# Reading an antibody interface with a HicA family toxin

The starting design was an antibody Fv modelled against the helical face of a type II toxin-antitoxin system HicA family toxin from a Chloroflexota bacterium. Its heavy chain (HC) covered most of the site, while its light chain (LC) met the toxin near the N-terminus.

Target: MTLRSRYQRTLERIFARPTASDIRWAEVISLMRALDVEISEGSGSRVRFRRDTISAIVHRRHPRPVLSQPAVRTVANFFNDIGVSP

Starting design: VH: QVQLQESGPGLVKPSETLSVTCTVSGGSRISGIIIWGWIRQPPGKGLEWIGSIDQNGETSYNPSLKSRVTISVDTSKNQFSLKLSSVTAADTAVYYCARSTLRYDLRERRIDATYFQHWGQGTLVTVSS VL: DIQMTQSPSTLSASVGDSVTITCRASQSVSDFLAWYQQKPGKAPKLLIYKASTLQSGVPSRFSGSGSGTEFTLTISSLQPDDFATYYCQQDSSDSITFGQGTKLEIK

A model of the two together, with the target as the first chain:
């Protein structure tokens, strides 16, 4: 078993199959910062992630601290589109 | 550009709580995952990591100290703090705060480990009656 | 918990010499290893991270190698400024440990 940081483990969990249901918003935000991704808030509960010309929108549902499984897949697809993989 | 400054009591009595604060200035342009750490060094001895905290309040603690350590962050004051309870003479040390920035490494295809690029000057805390 | 053991504990050398300091981990840390230099009364200074990557501003006479459990710091053509104590540090799983230190003294 390779020892890894909690952030690297979160990156791996985002790509996991079946889709993880326990990914926290704070964990995703930390990864976006590590990737120099622009984070902005839109109307309602929408959060936009952008790097260069690639963007994704994910719905943040307060007070829930975790992402829905569709949101996790959206984040994974965004990471793939910007060339990031575990 | 980032500067770290420790502020501590100098002297603490046995059985009391040691408290040190690190004030951070500069570095607002730094992206990545920011890790704040506390490291101590007893006089004439080596470095010992106490614990770390990130911007989300997630902590990691040295297992040998974990039961006595609390690290917290106050983003409104650009400060992070160490509390070490039930101190003895063995806790006499220079206490350093330090910072690491973690990024995704495109070549290695992974998130960096913690390496402390920035250190405060250290503050001596003596535990004595 | 991963223990880091440095050797030698003390090393004597002259200006112009090349020296090697060894750090051994009790279990694999991959390449998640750093080297620090510390002078009396000063905070540690990061020299090398990821086992072999030189930190910005560090002279090229410093080099690091190794992976897994055995790592080396080499200082070629020692300068007076290099006489200090050196520490290795690992962080393979969010639990940081330092080696006990190697003091490099002028002969």
């Amino acid at each position: 078993m390779t020892l890894r940081s909690r952030y690297q483990r979160t990156l791996e969990r985002i790509f996991a199959r079946p889709t993880a249901s326990d990914i926290r918003w704070a964990e995703v935000i930390s990864l976006m910062r590590a990737l120099d991704v622009e984070i902005s808030e839109g109307s309602g509960s929408r959060v936009r992630f952008r790097r260069d010309t690639i963007s994704a929108i994910v719905h943040r549902r307060h007070p829930r601290p975790v992402l829905s499984q569709p949101a996790v897949r959206t984040v994974a697809n965004f990471f793939n589109d910007i060339g990031v993989s575990p | 550009q980032v500067q770290l400054q420790e502020s501590g009591p100098g002297l603490v009595k046995p059985s009391e709580t040691l408290s040190v604060t690190c004030t951070v200035s500069g570095g607002s342009r730094i992206s990545g995952i920011i890790i704040w750490g506390w490291i101590r060094q007893p006089p004439g001895k080596g470095l010992e990591w106490i614990g770390s905290i990130d911007q989300n309040g997630e902590t990691s603690y040295n297992p040998s100290l974990k039961s006595r350590v609390t690290i917290s962050v106050d983003t409104s004051k650009n400060q992070f703090s160490l509390k070490l309870s039930s101190v003895t003479a063995a806790d006499t040390a220079v206490y350093y705060c330090a910072r690491s920035t973690l990024r995704y490494d495109l070549r290695e295809r992974r998130i960096d480990a913690t390496y402390f690029q920035h250190w405060g000057q250290g503050t001596l805390v003596t535990v004595s009656s | 918990d991963i223990q880091m053991t440095q050797s030698p504990s003390t090393l004597s050398a002259s200006v112009g010499d090349s020296v090697t300091i060894t750090c051994r981990a009790s279990q694999s840390v991959s390449d998640f290893l750093a080297w620090y230099q510390q002078k009396p009364g000063k905070a540690p200074k990061l020299l090398i991270y990821k086992a072999s990557t030189l930190q910005s501003g560090v002279p090229s006479r410093f080099s690091g190698s190794g992976s897994g459990t055995e790592f080396t710091l080499t200082i070629s053509s020692l300068q007076p400024d290099d006489f200090a104590t050196y520490y290795c540090q690992q962080d393979s799983s969010d639990s940081i440990t330092f080696g006990q230190g190697t003091k490099l003294e002028i002969k």

HC I33, I35, L102 and I111 surrounded target Y7, and HC Y104 lay against target L11, L35 and V84. Target R6 formed salt bridges with HC E58 and LC D94. Numbering is sequential along each chain and follows no antibody scheme.

A script made each candidate from the parent sequence, meaning the best design so far. Nothing was measured: the structures were predicted, and every effect on binding was a computed judgment of the modelled interface.

## CDR-L3 and the target's basic residues

LC D94E left predicted affinity about the same. Glutamate kept the salt bridges to target R6 and R9 and the hydrogen bond to the R6 backbone, suggesting that either length of acidic side chain served here. The parent sequence kept aspartate.

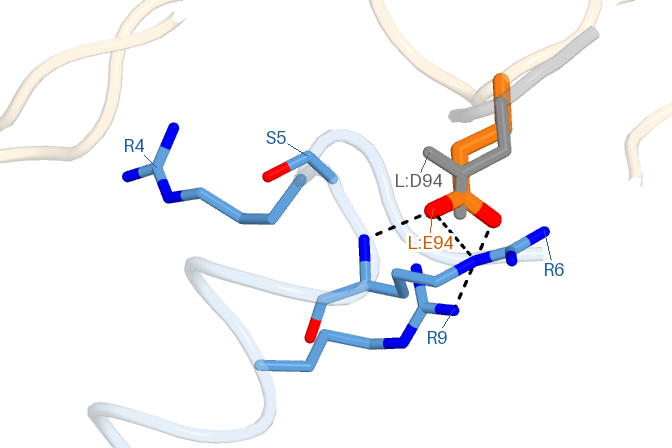
LC D94E beside target R4, S5, R6 and R9, with the old side chain gray, the new one orange and target residues blue. Only one of the repeated predictions is pictured each time, with dashes for its possible hydrogen bonds; the text follows the consensus of the predictions, so the two can differ.

## CDR-H1 against the helices

HC G32S/I33Y underperformed in silico. The glycine backbone had hydrogen-bonded to target R33, and the isoleucine had nestled among target Y7, S30 and A34. The antibody now adopted a different pose, with the serine lacking a stable partner and the tyrosine meeting target I57.

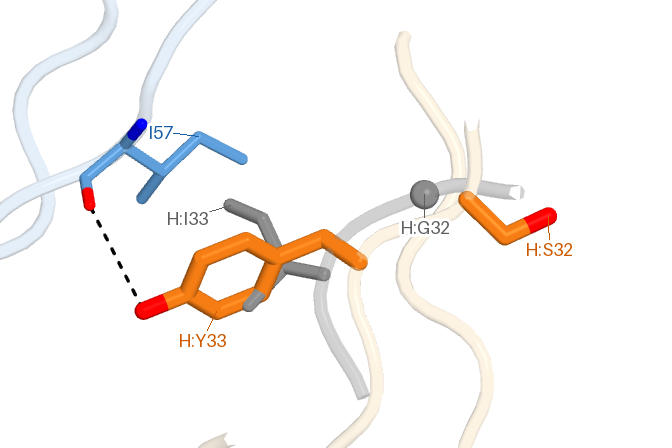
HC G32S/I33Y near target I57, with the old binder superimposed on the new pose.

HC I33F alone was also predicted to impair binding. Again the pose changed, and the ring ended up against target I57. An aromatic side chain was probably too bulky for the original niche, which could also explain the preceding result.

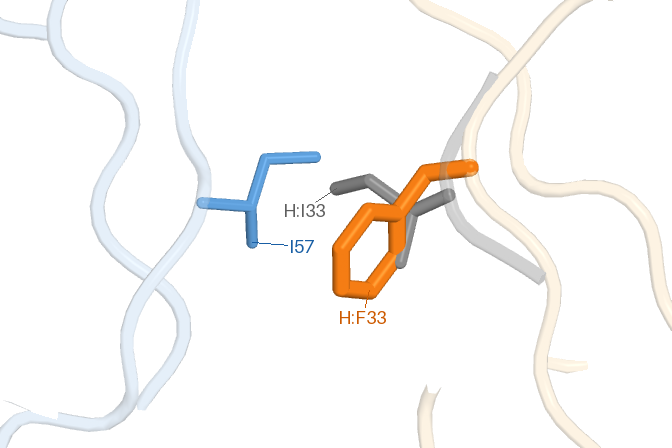
HC I33F near target I57, with the old binder superimposed on the new pose.

## The HC loops and the target's C-terminal end

With HC R109Y/R110T, predicted affinity decreased sharply. HC R109 had hydrogen-bonded to target S85, whereas HC R110 only grazed target Q8. The candidate could not be placed reliably, so its new contacts were unknown, and neither substitution could be singled out.

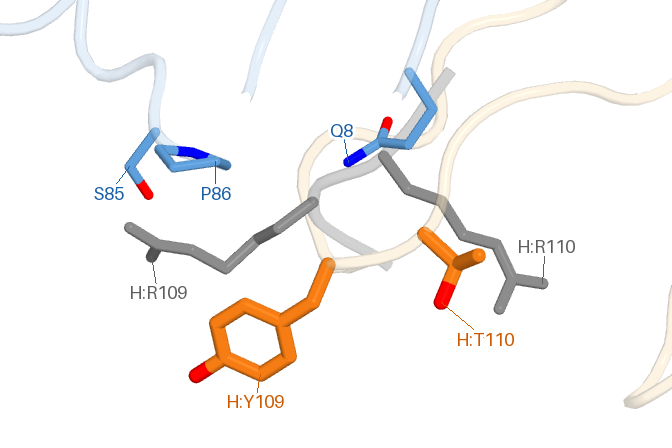
HC R109Y/R110T overlaid on the earlier pose, with target Q8, S85 and P86.

HC S31D/I33W/T59I/Y104A underperformed by a wide margin, and its pose was likewise uncertain. Alanine removed the ring that had covered target L11, L35 and V84, while tryptophan added bulk at HC position 33. Aspartate put a negative charge where serine had hydrogen-bonded to target D36. Any of these might have contributed, while HC T59 had bonded to target R6 only through its backbone.

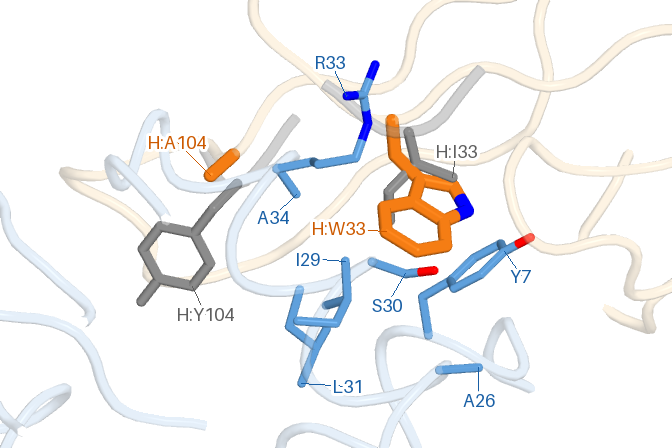
HC I33W/Y104A overlaid on the earlier pose, with target residues including Y7, S30, L31 and A34.

## Around the target's first helix

LC S92T was predicted to improve binding and entered the parent sequence. Serine had rested against target L3 and shared a backbone hydrogen bond with target R4, but threonine merely brushed target R4 and S5. HC I111 also lost its packing against target Q8. These contacts did not explain the gain.

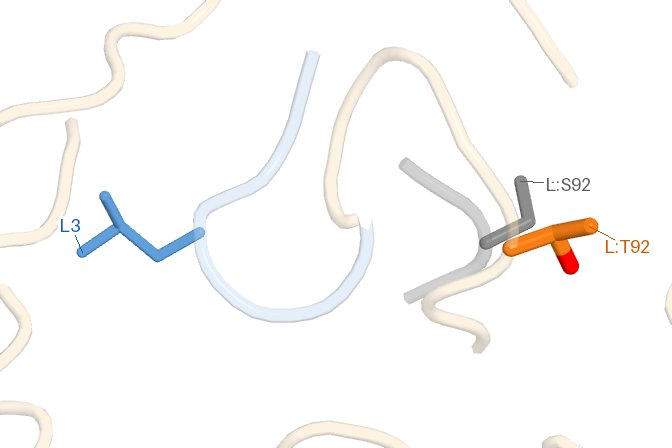
LC S92T beside target L3.

HC I111F with LC F32Y produced a large increase in predicted affinity, and both were carried forward. The isoleucine had touched target Y7 and made a backbone hydrogen bond to target Q8, whereas phenylalanine spread across target R4, Y7, Q8 and L31. LC Y32 reached target R4 from a previously unengaged position, and HC Y104 and L106 gained packing too. Fuller coverage of the nonpolar surface between the helices was a plausible cause, although neither substitution was tested alone.

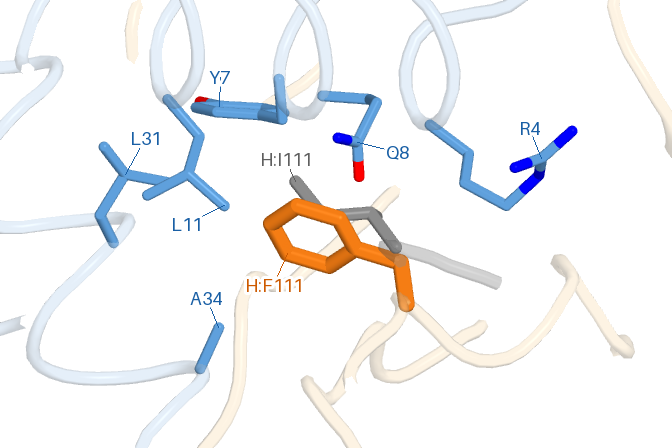
HC I111F among target R4, Y7, Q8, L11, L31 and A34.

HC S31R/E58H with LC D31N/Y32F performed about as well as the parent sequence in silico and was not kept. Histidine replaced the salt bridge to target R6 with hydrogen bonds and packing involving target R6 and E27, while HC T59 lost its bond to that arginine. Either ring at LC position 32 lay against target R4, and position 31 of both antibody chains stayed peripheral. Gains and losses may have cancelled.

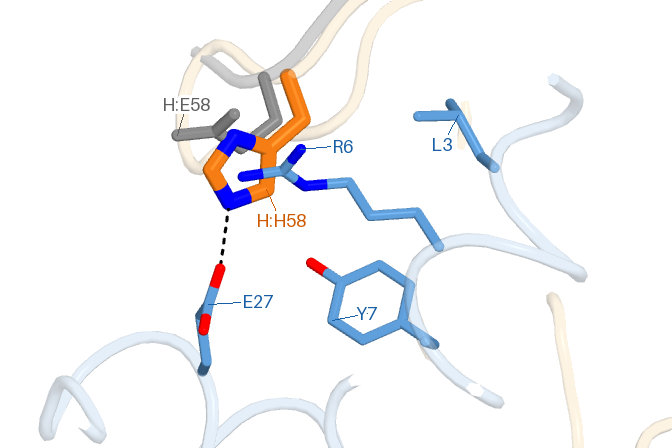
HC E58H with target L3, R6, Y7 and E27.

## CDR-H3 beside target R51

HC L106K was predicted to impair binding severely. Leucine had fitted against target L35, R51, G83 and V84. Lysine found a hydrogen bond to the target I82 backbone but brought its positive charge close to target R51. Repulsion and lost nonpolar contact probably outweighed the new bond.

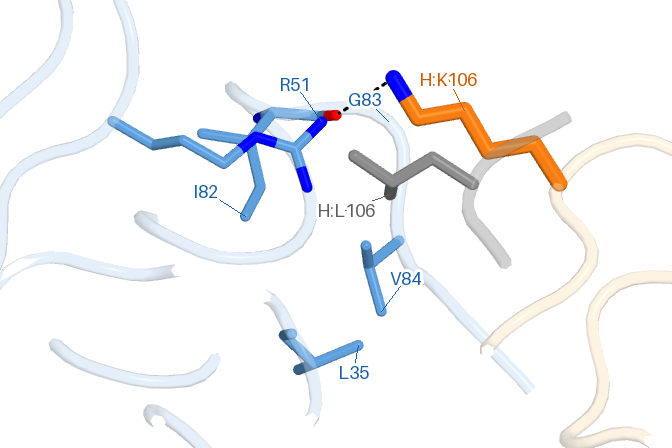
HC L106K beside target L35, R51, I82, G83 and V84.

## The CDR-L3 backbone

The reversion LC T92S made little difference to predicted affinity, so threonine stayed. The backbone hydrogen bond to target R4 in the current parent model survived, while that to target S5 disappeared. Threonine's earlier advantage apparently depended on the surrounding sequence.

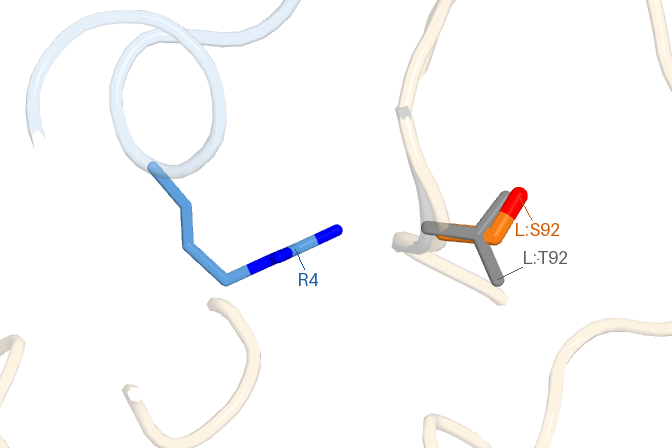
LC T92S beside target R4.

## The surface around target Y7

HC I33S/N56E/E58I with LC Y32F outperformed the parent sequence in silico and replaced it. HC S33 stayed against target Y7 and A34 and added a hydrogen bond to Y7, consistent with a niche suited to modest side chains. HC E56 gave up asparagine's hydrogen bonds to target Y7, A26 and S30 but formed a salt bridge with target R33.

HC I58 made the opposite exchange, trading the salt bridge to target R6 for packing across target L3, R6, A26 and E27. Even charged residues offer carbon-rich stems for such contact. LC F32 still met target R4. The gain belonged to the combination, since no candidate isolated its parts.

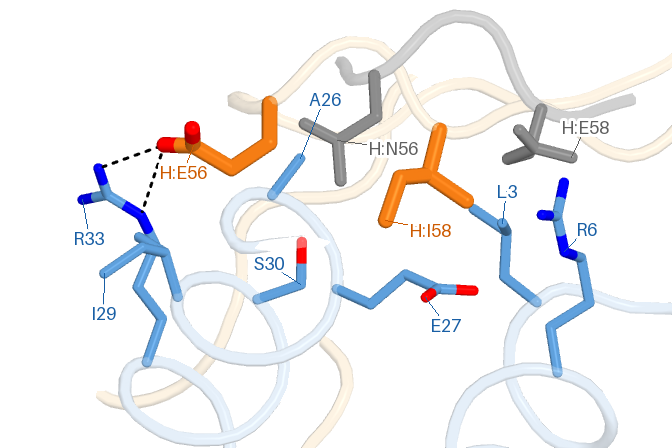
HC N56E/E58I with target L3, R6, A26, E27, I29, S30 and R33.

Predicted affinity decreased steeply for HC L102Q with LC T92D. Glutamine retained leucine's contacts with target R4 and Y7 but lost target L3, and HC F111 lost contact with target L11. The aspartate, like threonine before it, only skimmed the target. Placing polar groups in the interface without good partners may have been costly at either position.

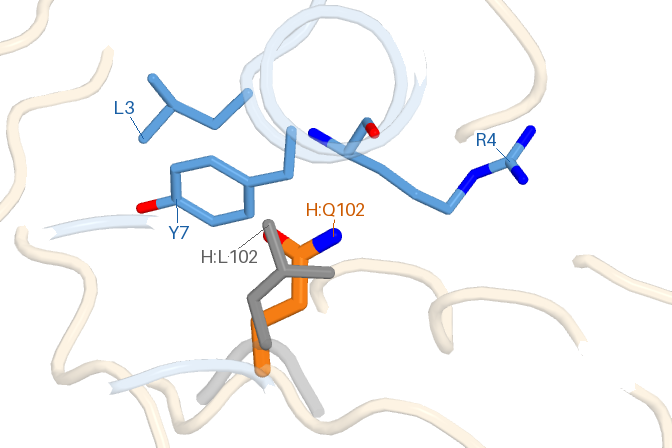
HC L102Q beside target L3, R4 and Y7.

## The rim of the interface

HC S60Y/L106S underperformed in silico. Tyrosine kept contact with target T2 and L3, and its hydrogen bond went to the backbone of target M1 instead of L3. Serine at HC position 106 lost leucine's light contacts around target R51 and V84, and HC Y104 lost its bond to target S85. Together with the lysine result, this suggested that the leucine mattered, though the tyrosine could have shared the blame.

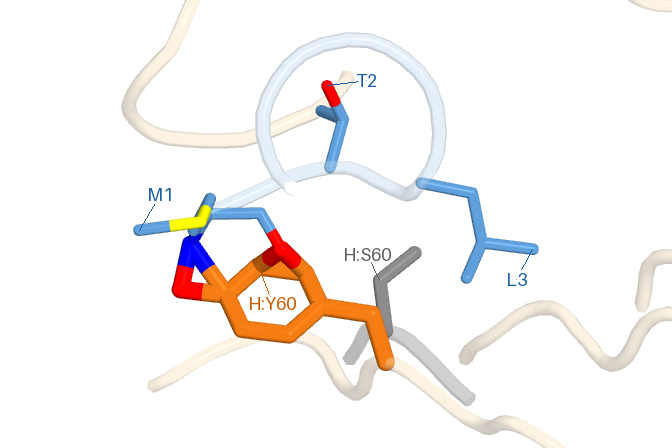
HC S60Y beside target M1, T2 and L3.

HC S31N with LC S95Q had essentially no predicted effect on binding and was not adopted. Asparagine sat more fully against target D36 than serine had, while LC position 95 remained at the fringe of target T2. Both positions appeared tolerant of these polar replacements.

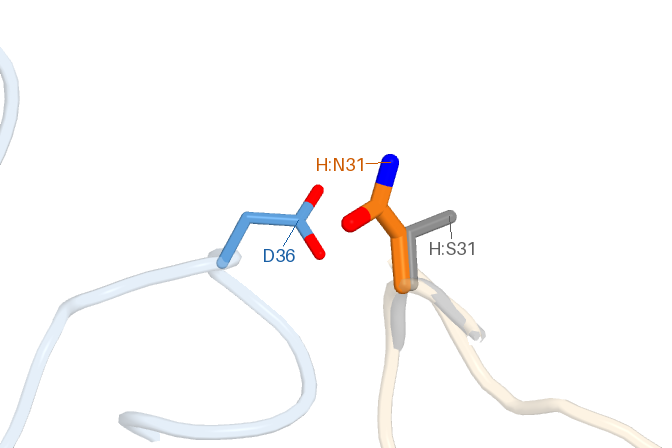
HC S31N beside target D36.

Predicted affinity also held steady with HC E56Q, leaving the parent sequence unchanged. Glutamine lost the salt bridge to target R33, stayed against target A26 and I29, and added contact with target S30. Because the two side chains have nearly the same shape, this suggested that the charge was dispensable.

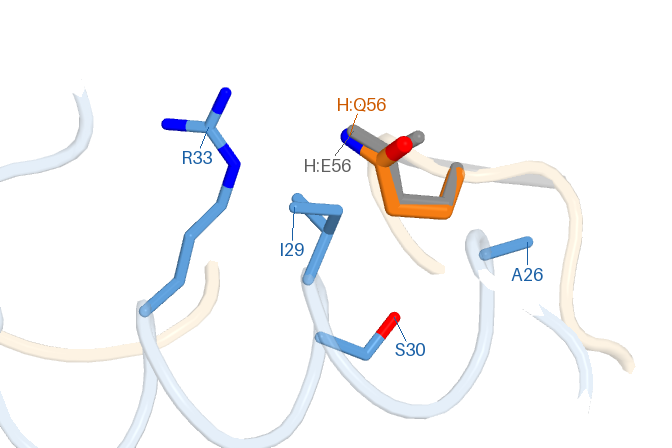
HC E56Q with target A26, I29, S30 and R33.

## The CDR-H3 aromatic residues

HC S60T/Y104V/F111Q/D112M was predicted to impair binding greatly. Valine kept only a glancing contact with target A34 where tyrosine had reached target L35, V84 and S85. Glutamine held none of phenylalanine's contacts between the helices, and threonine lost those of serine with target T2 and L3. The pose shifted, with methionine settling against target Y7 where aspartate had only grazed target R4. Losing both rings was a likely cause, but their effects could not be separated from the rest.

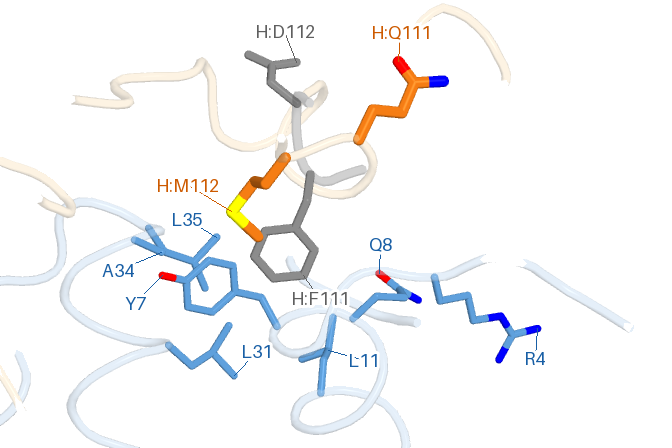
HC F111Q/D112M with target R4, Y7, Q8, L11, L31, A34 and L35.

## The interface as a whole

The best design carried HC I33S/N56E/E58I/I111F and LC S92T, with LC position 32 back at phenylalanine. It far outperformed the starting design in silico, and its interface was predicted with confidence.

Best design: VH: QVQLQESGPGLVKPSETLSVTCTVSGGSRISGSIIWGWIRQPPGKGLEWIGSIDQEGITSYNPSLKSRVTISVDTSKNQFSLKLSSVTAADTAVYYCARSTLRYDLRERRFDATYFQHWGQGTLVTVSS VL: DIQMTQSPSTLSASVGDSVTITCRASQSVSDFLAWYQQKPGKAPKLLIYKASTLQSGVPSRFSGSGSGTEFTLTISSLQPDDFATYYCQQDTSDSITFGQGTKLEIK

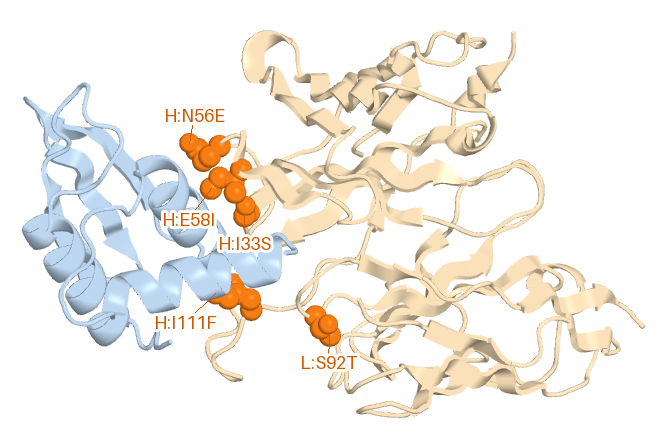
The whole complex, with the target pale blue, the binder pale orange and side chains that differ from the start shown as orange spheres.

The predictions favored a nonpolar CDR-H3 surface laid across the toxin's helices. That meant aromatic rings at HC 111, over target Y7, L11 and L31, and at HC 104, over target L35 and V84, supported by leucines at HC 102 and 106. Much of this evidence came from combined substitutions.

Around that core, the favored design had a small hydrogen-bonding residue at HC 33 and a branched nonpolar one at HC 58, and it retained arginine at HC 109 near the target's C-terminus. Glutamate or glutamine served at HC 56, as did either acid at LC 94 in the starting design and either tested ring at LC 32.

The predictions argued against aromatic bulk at HC 33, positive charge at HC 106 beside target R51, and combinations that replaced the nonpolar CDR-H3 contacts with small or polar side chains.